# Mutating an antibody Fv against a cupin domain protein

The target was a cupin type-2 domain-containing protein from *Cloacibacillus porcorum*: MKYFYHEDEVDSWRDYTGIPEIFAEDKGRFKVLSDPDSPDLFFGIYELDPGEKHVLHHHKDAAEWYYFIEGTALVRVDDQEQQCGPGTAIYMPVNAKHSIYNNGDKTIRVFWGYNKLRTYDSFVWDDEKVAKIWERVKPKGDKLAGQE

The starting binder was an antibody Fv: VH: DVQLQESGPSLVKPSQTLSLTCSVTGDTSKYYAWSWIRKFPGNRLEYMGYVYDDGTTYYNPSLKSRISITRDTSKNQYYLDLNSVTTEDTATYYCANHNLDYWGQGTLVTVSA VL: DIVLTQSPATLSVTPGNSVSLSCRASQSVNSFLHWYQQKSHESPRLLIKAASESVSGIPSRFSGSGSGTDFTLSINSVETEDFGMYFCQQNLTTPYTFGGGTKLEIK

Predicted starting complex, target first:
Amino acid sequence: MKYFYHEDEVDSWRDYTGIPEIFAEDKGRFKVLSDPDSPDLFFGIYELDPGEKHVLHHHKDAAEWYYFIEGTALVRVDDQEQQCGPGTAIYMPVNAKHSIYNNGDKTIRVFWGYNKLRTYDSFVWDDEKVAKIWERVKPKGDKLAGQE
Amino acid sequence: DVQLQESGPSLVKPSQTLSLTCSVTGDTSKYYAWSWIRKFPGNRLEYMGYVYDDGTTYYNPSLKSRISITRDTSKNQYYLDLNSVTTEDTATYYCANHNLDYWGQGTLVTVSA
Amino acid sequence: DIVLTQSPATLSVTPGNSVSLSCRASQSVNSFLHWYQQKSHESPRLLIKAASESVSGIPSRFSGSGSGTDFTLSINSVETEDFGMYFCQQNLTTPYTFGGGTKLEIK
Repeated sequence: MKYFYHEDEVDSWRDYTGIPEIFAEDKGRFKVLSDPDSPDLFFGIYELDPGEKHVLHHHKDAAEWYYFIEGTALVRVDDQEQQCGPGTAIYMPVNAKHSIYNNGDKTIRVFWGYNKLRTYDSFVWDDEKVAKIWERVKPKGDKLAGQE
Repeated sequence: DVQLQESGPSLVKPSQTLSLTCSVTGDTSKYYAWSWIRKFPGNRLEYMGYVYDDGTTYYNPSLKSRISITRDTSKNQYYLDLNSVTTEDTATYYCANHNLDYWGQGTLVTVSA
Repeated sequence: DIVLTQSPATLSVTPGNSVSLSCRASQSVNSFLHWYQQKSHESPRLLIKAASESVSGIPSRFSGSGSGTDFTLSINSVETEDFGMYFCQQNLTTPYTFGGGTKLEIK
């Protein structure tokens, strides 16, 4: 079990699914800063460039948080929407629909995490276009997103 | 950059539906949501609502359930319907991108018997 | 709803002098407060975004300051083309709201 992480120790950024057709429609990159063998927590640093969005989705079995470190973006959680910037914390309960749209002119940096390990079954896309692509291309089985 | 232009009737009778079209040109690839705003006589601005290209909407509660905002992204057109108008809905109507960086020229709609 | 109160309602100034316009929010909007200029028969024009960020194509004589609830738009050495209406706008949360405006006019 590794307890201490620094983001510079992670050599490369990953997209959420590793699937090019999804990345064409759903942007953003992350570094995992939690132990891959952790039984409960999965967290790291997320970046999203200007004009890009992480489209509407929810997680069936995990609650999620964001804490903004840098930049500003428009965040939706269910029926609420707010501009978020450094110092803002966001809580997404299990099944809460959420999205991020970087409507600013700087890359955002966000500490994110889940209170549970992700599986492909926990991804539920609420964006209709991405949901259709996902049903066609999603991996079969319980592999975690970005763990190939 | 994008350019926006409102179109529709300039005169609407009370109790009718005010219907406007926003036509967007230019590079829309970075813009995912579009807003309607109105300016009343006396310089009061009111944010009316938005529509995302995915169809998600927000409507100002002040308009109750009279407002509907829809889109046709294949035409880059966004539509405002305001039902059951009264003379108090007389205003200049603008469309804009969600951040309100780019505005149309505005269209004056007069509600009069 | 977040109420934005602008003061003064009207500001008369001789060209060449500097002015400050105030916008006060009824609750914190962090830095999500924007300034617009609207001249007669024109659409609103964004001058300052996020309280103090410059906008491409806007003269450097326009600057903004403040955070939370108290915001200021400053115009150094006012020019004759600057006369018109000025609005603040918050987009922290819906409904997005505008201030009542300040009319800048020639003294």

The site comprised strand residues, including L74, R76, E81 to C84 and Y101, and loop residues, including T72, N103 and D105. Binder residues carry the prefix H: (heavy) or L: (light), numbered sequentially along each chain; target residues have no prefix. Nothing here was measured: every structure and outcome is a prediction. Each round was compared with the parent sequence, the best design up to that point.

## Round 1

H:Y32F, in CDR-H1, made predicted binding stronger and was kept. The starting Fv could not be placed reliably on the target, whereas H:F32 packed against L74, Y101 and N103. Removing the hydroxyl may have eased the ring's fit on this partly nonpolar patch.

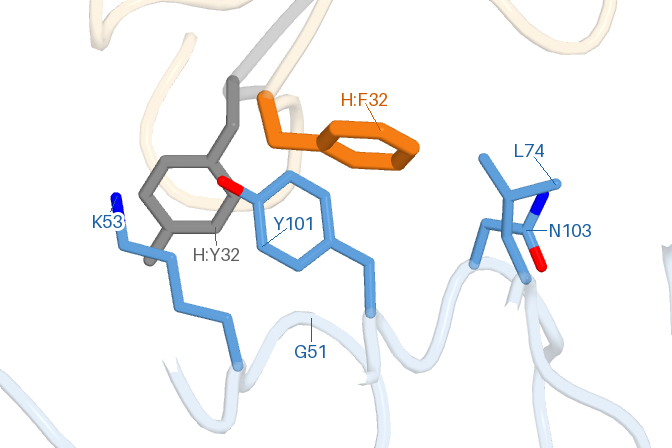
H:Y32F is shown near L74, Y101 and N103, with the old side chain gray, the new one orange and target residues blue. These views use one predicted model apiece and draw its polar contacts as dashes; the discussion ignores those that don't recur across predictions.

## Round 2

As a variant of the parent sequence, L:L92Y in CDR-L3 was predicted to bind about equally well and was not kept. Like leucine, tyrosine packed against Q82 and formed a backbone hydrogen bond with Q83. Its added hydrogen bond to Q82 brought no evident gain, perhaps because it merely replaced bonds to water.

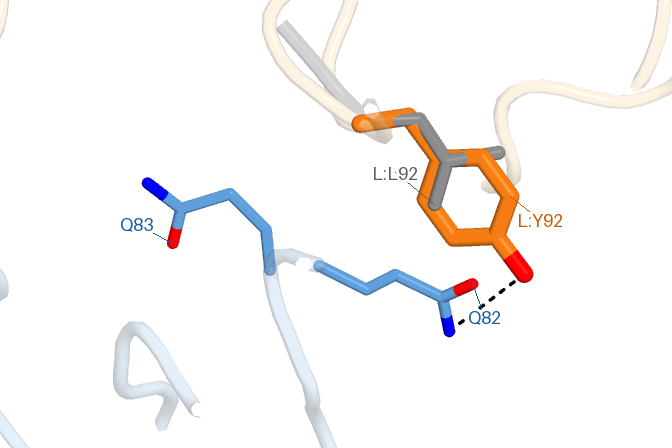
L:L92Y is shown with Q82 and Q83.

## Round 3

Modelling H:T56Y with H:H98F suggested better binding, and both were carried forward. In CDR-H2, threonine had only grazed R76, whereas tyrosine packed against it. In CDR-H3, phenylalanine retained histidine's contact with L74 while offering that leucine a less polar partner. Either could have produced the gain.

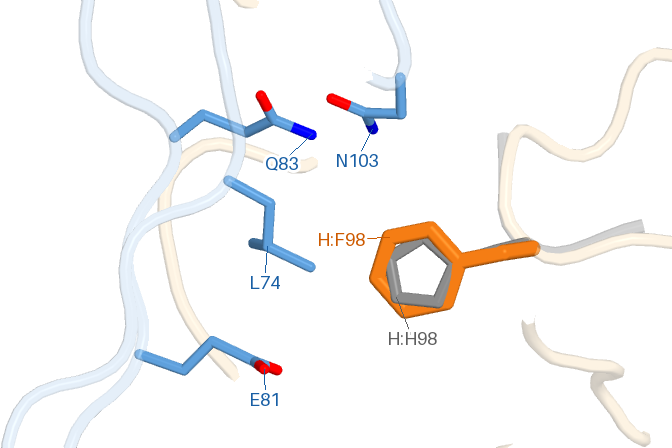
H:H98F is shown with L74, E81, Q83 and N103.

## Round 4

With H:Y56R, L:K49L, L:L92F and L:T93S, the binder was predicted to hold the target far less firmly, and all four were discarded. No reliable pose remained. H:Y56R put a positive charge where tyrosine had packed against R76, and L:K49L removed a framework salt bridge to D105. Both were plausible causes, although the CDR-L3 mutations beside Q82 and E81 could not be excluded.

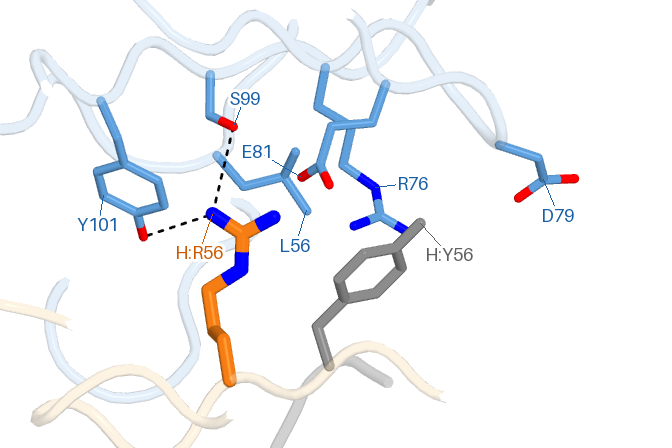
H:Y56R is shown with R76, D79 and E81.

## Round 5

L:N91E and L:L92T together made predicted binding much weaker and were dropped. The Fv again lacked a dependable placement. L:N91 had lightly touched Q83, and a charge there may have been costly to bury. Alternatively, the shorter, branched threonine may have disturbed leucine's contacts with Q82 and Q83.

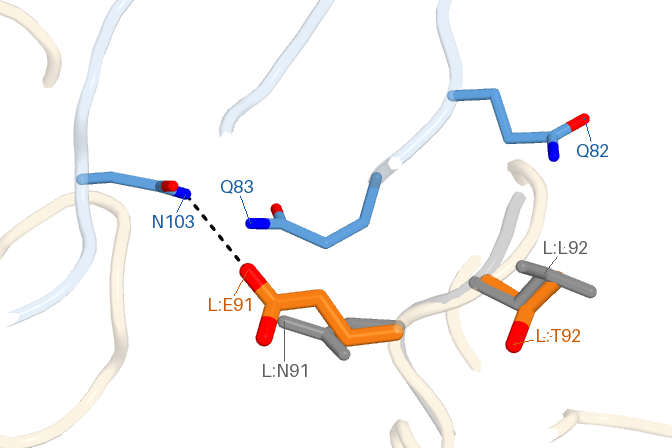
L:N91E and L:L92T are shown with Q82, Q83 and N103.

## Round 6

As a variant of the parent sequence, H:F32V was a far weaker predicted binder and was rejected. Valine reached Y101 but no longer L74 or N103. H:F98 picked up packing against N103, while H:Y52 lost its hydrogen bond to E81. The penalty may therefore have reflected wider rearrangement as well as the missing ring.

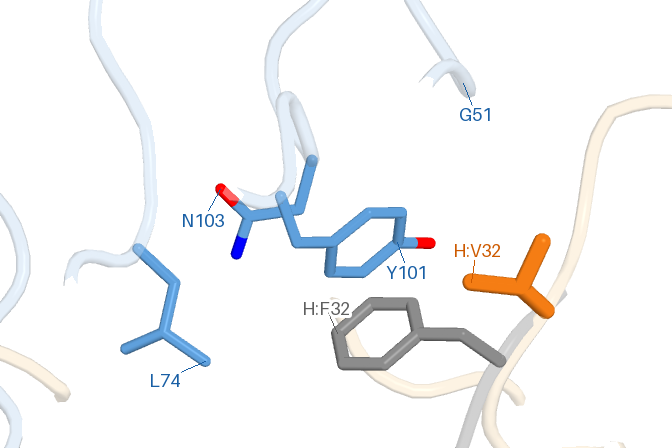
H:F32V is shown with L74, Y101 and N103.

## Round 7

Modelling L:K49F with L:Y96I suggested much poorer binding, so the parent sequence stood. The pose became uncertain. Phenylalanine could not replace the salt bridge to D105, and L:Y96 had made light contact with L74 and E81. Both variants lacking L:K49 had now lost their pose, implicating the lysine without isolating it.

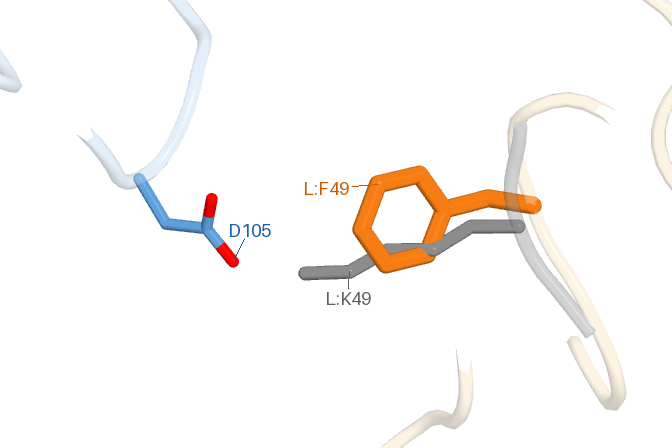
L:K49F is shown near D105, with the variant laid onto the earlier design's pose.

## Round 8

With H:Y31N, L:L92Y, L:T93K and L:T94P, the binder held the target more firmly in the model, and all four were adopted. H:31 made no consistent contact before or after. L:Y92 again hydrogen-bonded to Q82, and L:K93 packed against Q82 where threonine had only brushed E81. L:P94 added packing against E81, which also gained a hydrogen bond from L:Y96. Since L:L92Y alone had been neutral, the gain probably required its companions, perhaps through a closer fit of CDR-L3 along this strand.

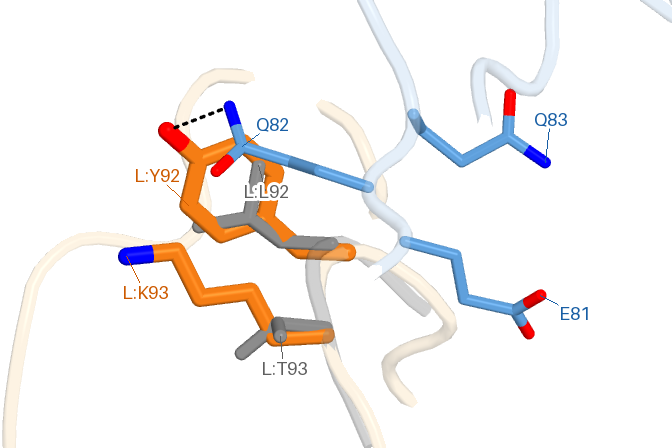
L:L92Y and L:T93K are shown with E81, Q82 and Q83.

## Round 9

L:F32L and L:Y92F together made predicted binding much weaker, and neither was retained. In CDR-L1, L:F32 had spanned T72, Q83 and C84, whereas leucine reached only Q83. L:F92 lost the hydrogen bond to Q82 but preserved the packing and backbone bond. This round alone could not separate the two losses.

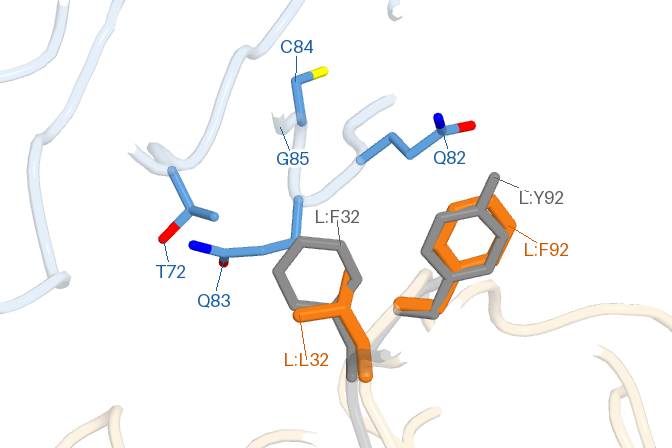
L:F32L and L:Y92F are shown with T72, Q82, Q83 and C84.

## Round 10

As a variant of the parent sequence, H:F32W with L:F32L was predicted to bind far more weakly and was discarded. Tryptophan retained Y101 and both packed against G51 and hydrogen-bonded to its backbone, but left L74 and N103, perhaps because of its bulk. L:L32 again touched only Q83, so either mutation could have been responsible.

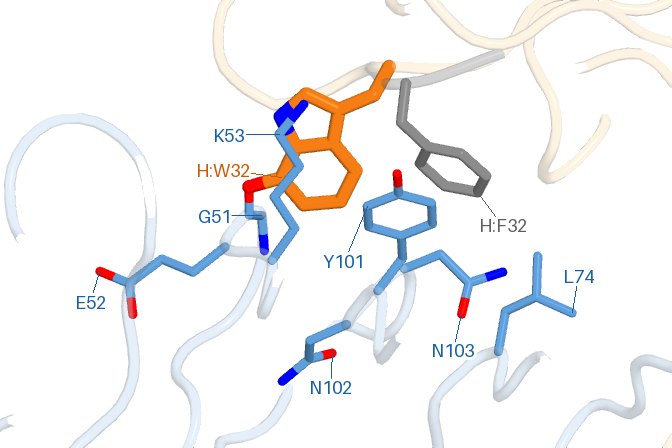
H:F32W is shown with G51, L74, Y101 and N103.

## Round 11

Modelling H:F32G with L:Y92M suggested essentially unchanged binding, and the parent sequence was retained. Methionine preserved the packing on Q82 and the backbone bond to Q83, but the hydrogen bond to Q82 and the packing of L:K93 disappeared. Glycine gave up the ring's contacts, yet its backbone and that of H:K30 hydrogen-bonded to Y101. Target K53 also gained packing from H:Y52 and a salt bridge from H:D53. These contacts may have compensated, through a rearrangement that valine had not allowed.

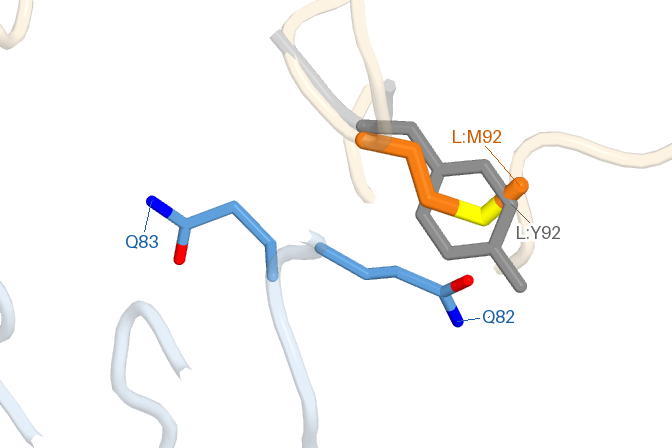
L:Y92M is shown with Q82 and Q83.

## Round 12

With H:Y56S and L:N30Q, the binder was predicted to hold the target more firmly, and both were carried forward. Serine replaced tyrosine's packing against R76 with a hydrogen bond, a natural pairing of hydroxyl and guanidinium, and H:Y52 gained packing against L74. L:30 had no persistent contact in either form, making the serine the likelier, though unproven, cause.

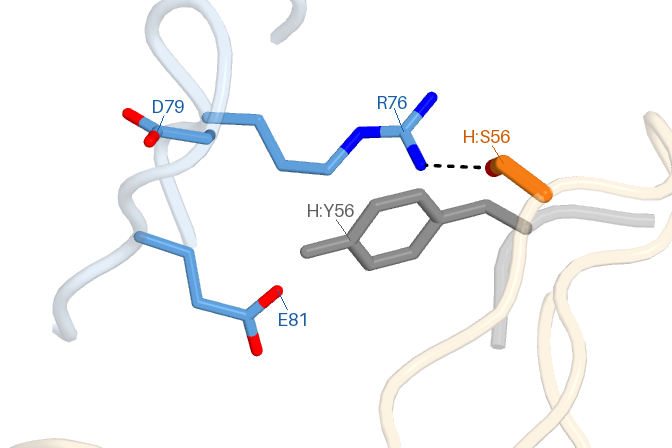
H:Y56S is shown with R76, D79 and E81.

## Round 13

H:Y52R, H:F98H, L:K93I and L:P95N together made predicted binding weaker and were dropped. H:Y52 had packed against L74, R76 and Y101 and hydrogen-bonded to E81. Arginine formed a salt bridge with E81, but lost that packing and brought positive charge near R76. H:H98 and L:I93 made only glancing contacts, while L:95 had no steady contact either way. H:F32 also lost its packing on N103, and H:Y50 its packing on E81. The salt bridge apparently could not offset these combined losses.

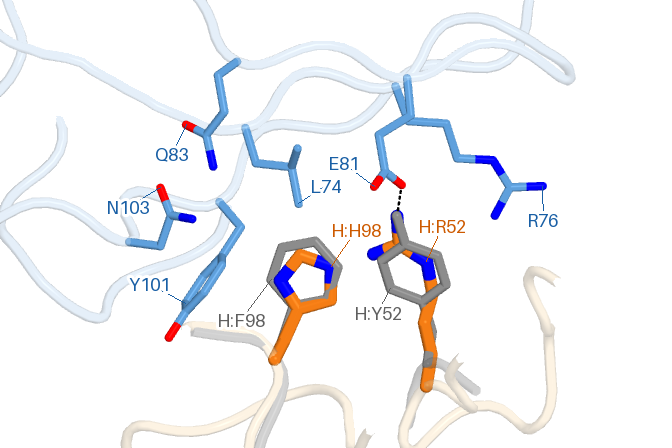
H:Y52R and H:F98H are shown with L74, R76, E81 and Y101.

## Round 14

As a variant of the parent sequence, L:F32Q was a weaker predicted binder and was rejected. Phenylalanine had covered T72 and Q83, whereas glutamine, like leucine earlier, reached only Q83. A broad ring seemed necessary to bridge the two.

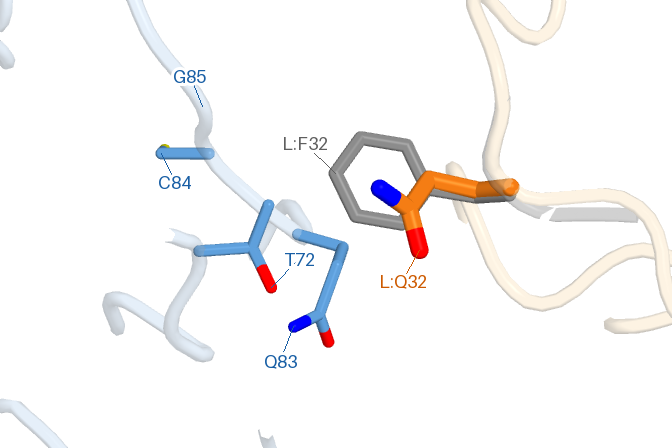
L:F32Q is shown with T72, Q83 and C84.

## Round 15

Modelling L:Y92F suggested about the same binding, so tyrosine stayed. The hydrogen bond to Q82 vanished, while the packing and the backbone bond to Q83 persisted. The hydroxyl thus appeared dispensable, pointing to L:F32L as the probable cause of the loss in round 9.

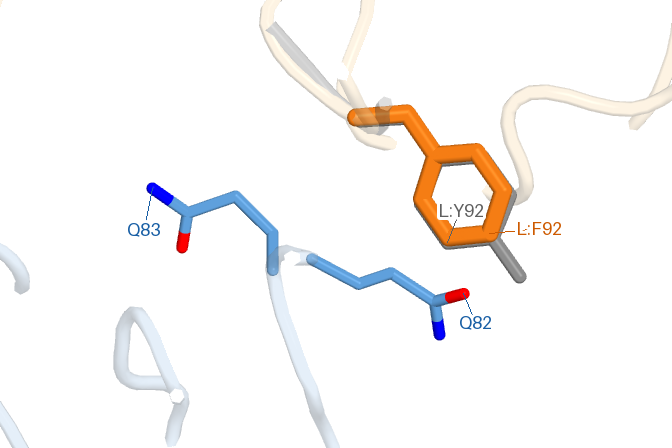
L:Y92F is shown with Q82 and Q83.

## The resulting design

The best design, from round 12, had a confidently modelled interface and far stronger predicted binding than the start. Its sequence was: VH: DVQLQESGPSLVKPSQTLSLTCSVTGDTSKNFAWSWIRKFPGNRLEYMGYVYDDGSTYYNPSLKSRISITRDTSKNQYYLDLNSVTTEDTATYYCANFNLDYWGQGTLVTVSA VL: DIVLTQSPATLSVTPGNSVSLSCRASQSVQSFLHWYQQKSHESPRLLIKAASESVSGIPSRFSGSGSGTDFTLSINSVETEDFGMYFCQQNYKPPYTFGGGTKLEIK

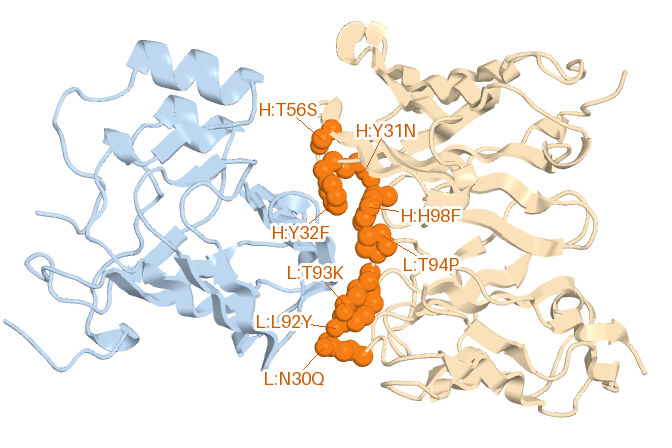
The final complex is shown with the target pale blue, the binder pale orange and side chains that differ from the start as orange spheres.

The predictions favored aromatic packing around L74 and Y101, supplied by H:F32, H:Y52 and H:F98, and a second patch where L:F32 covered T72 and Q83. Polar groups completed the interface: H:Y50, H:Y52 and L:Y96 hydrogen-bonded to E81, H:D54 and H:S56 engaged R76, H:N99 bonded to N103, and L:K49 paired with D105. Along E81 to Q83, the favored design combined packing by L:K93 and L:P94 with a backbone bond from L:92, where leucine, tyrosine, phenylalanine and methionine all appeared acceptable.

The clearest substitutions to avoid were valine or tyrosine at H:32, although glycine was tolerated in one combination, and glutamine or probably leucine at L:32. On evidence from combined mutations only, the predictions also favored keeping L:K49 and avoiding positive charge beside R76.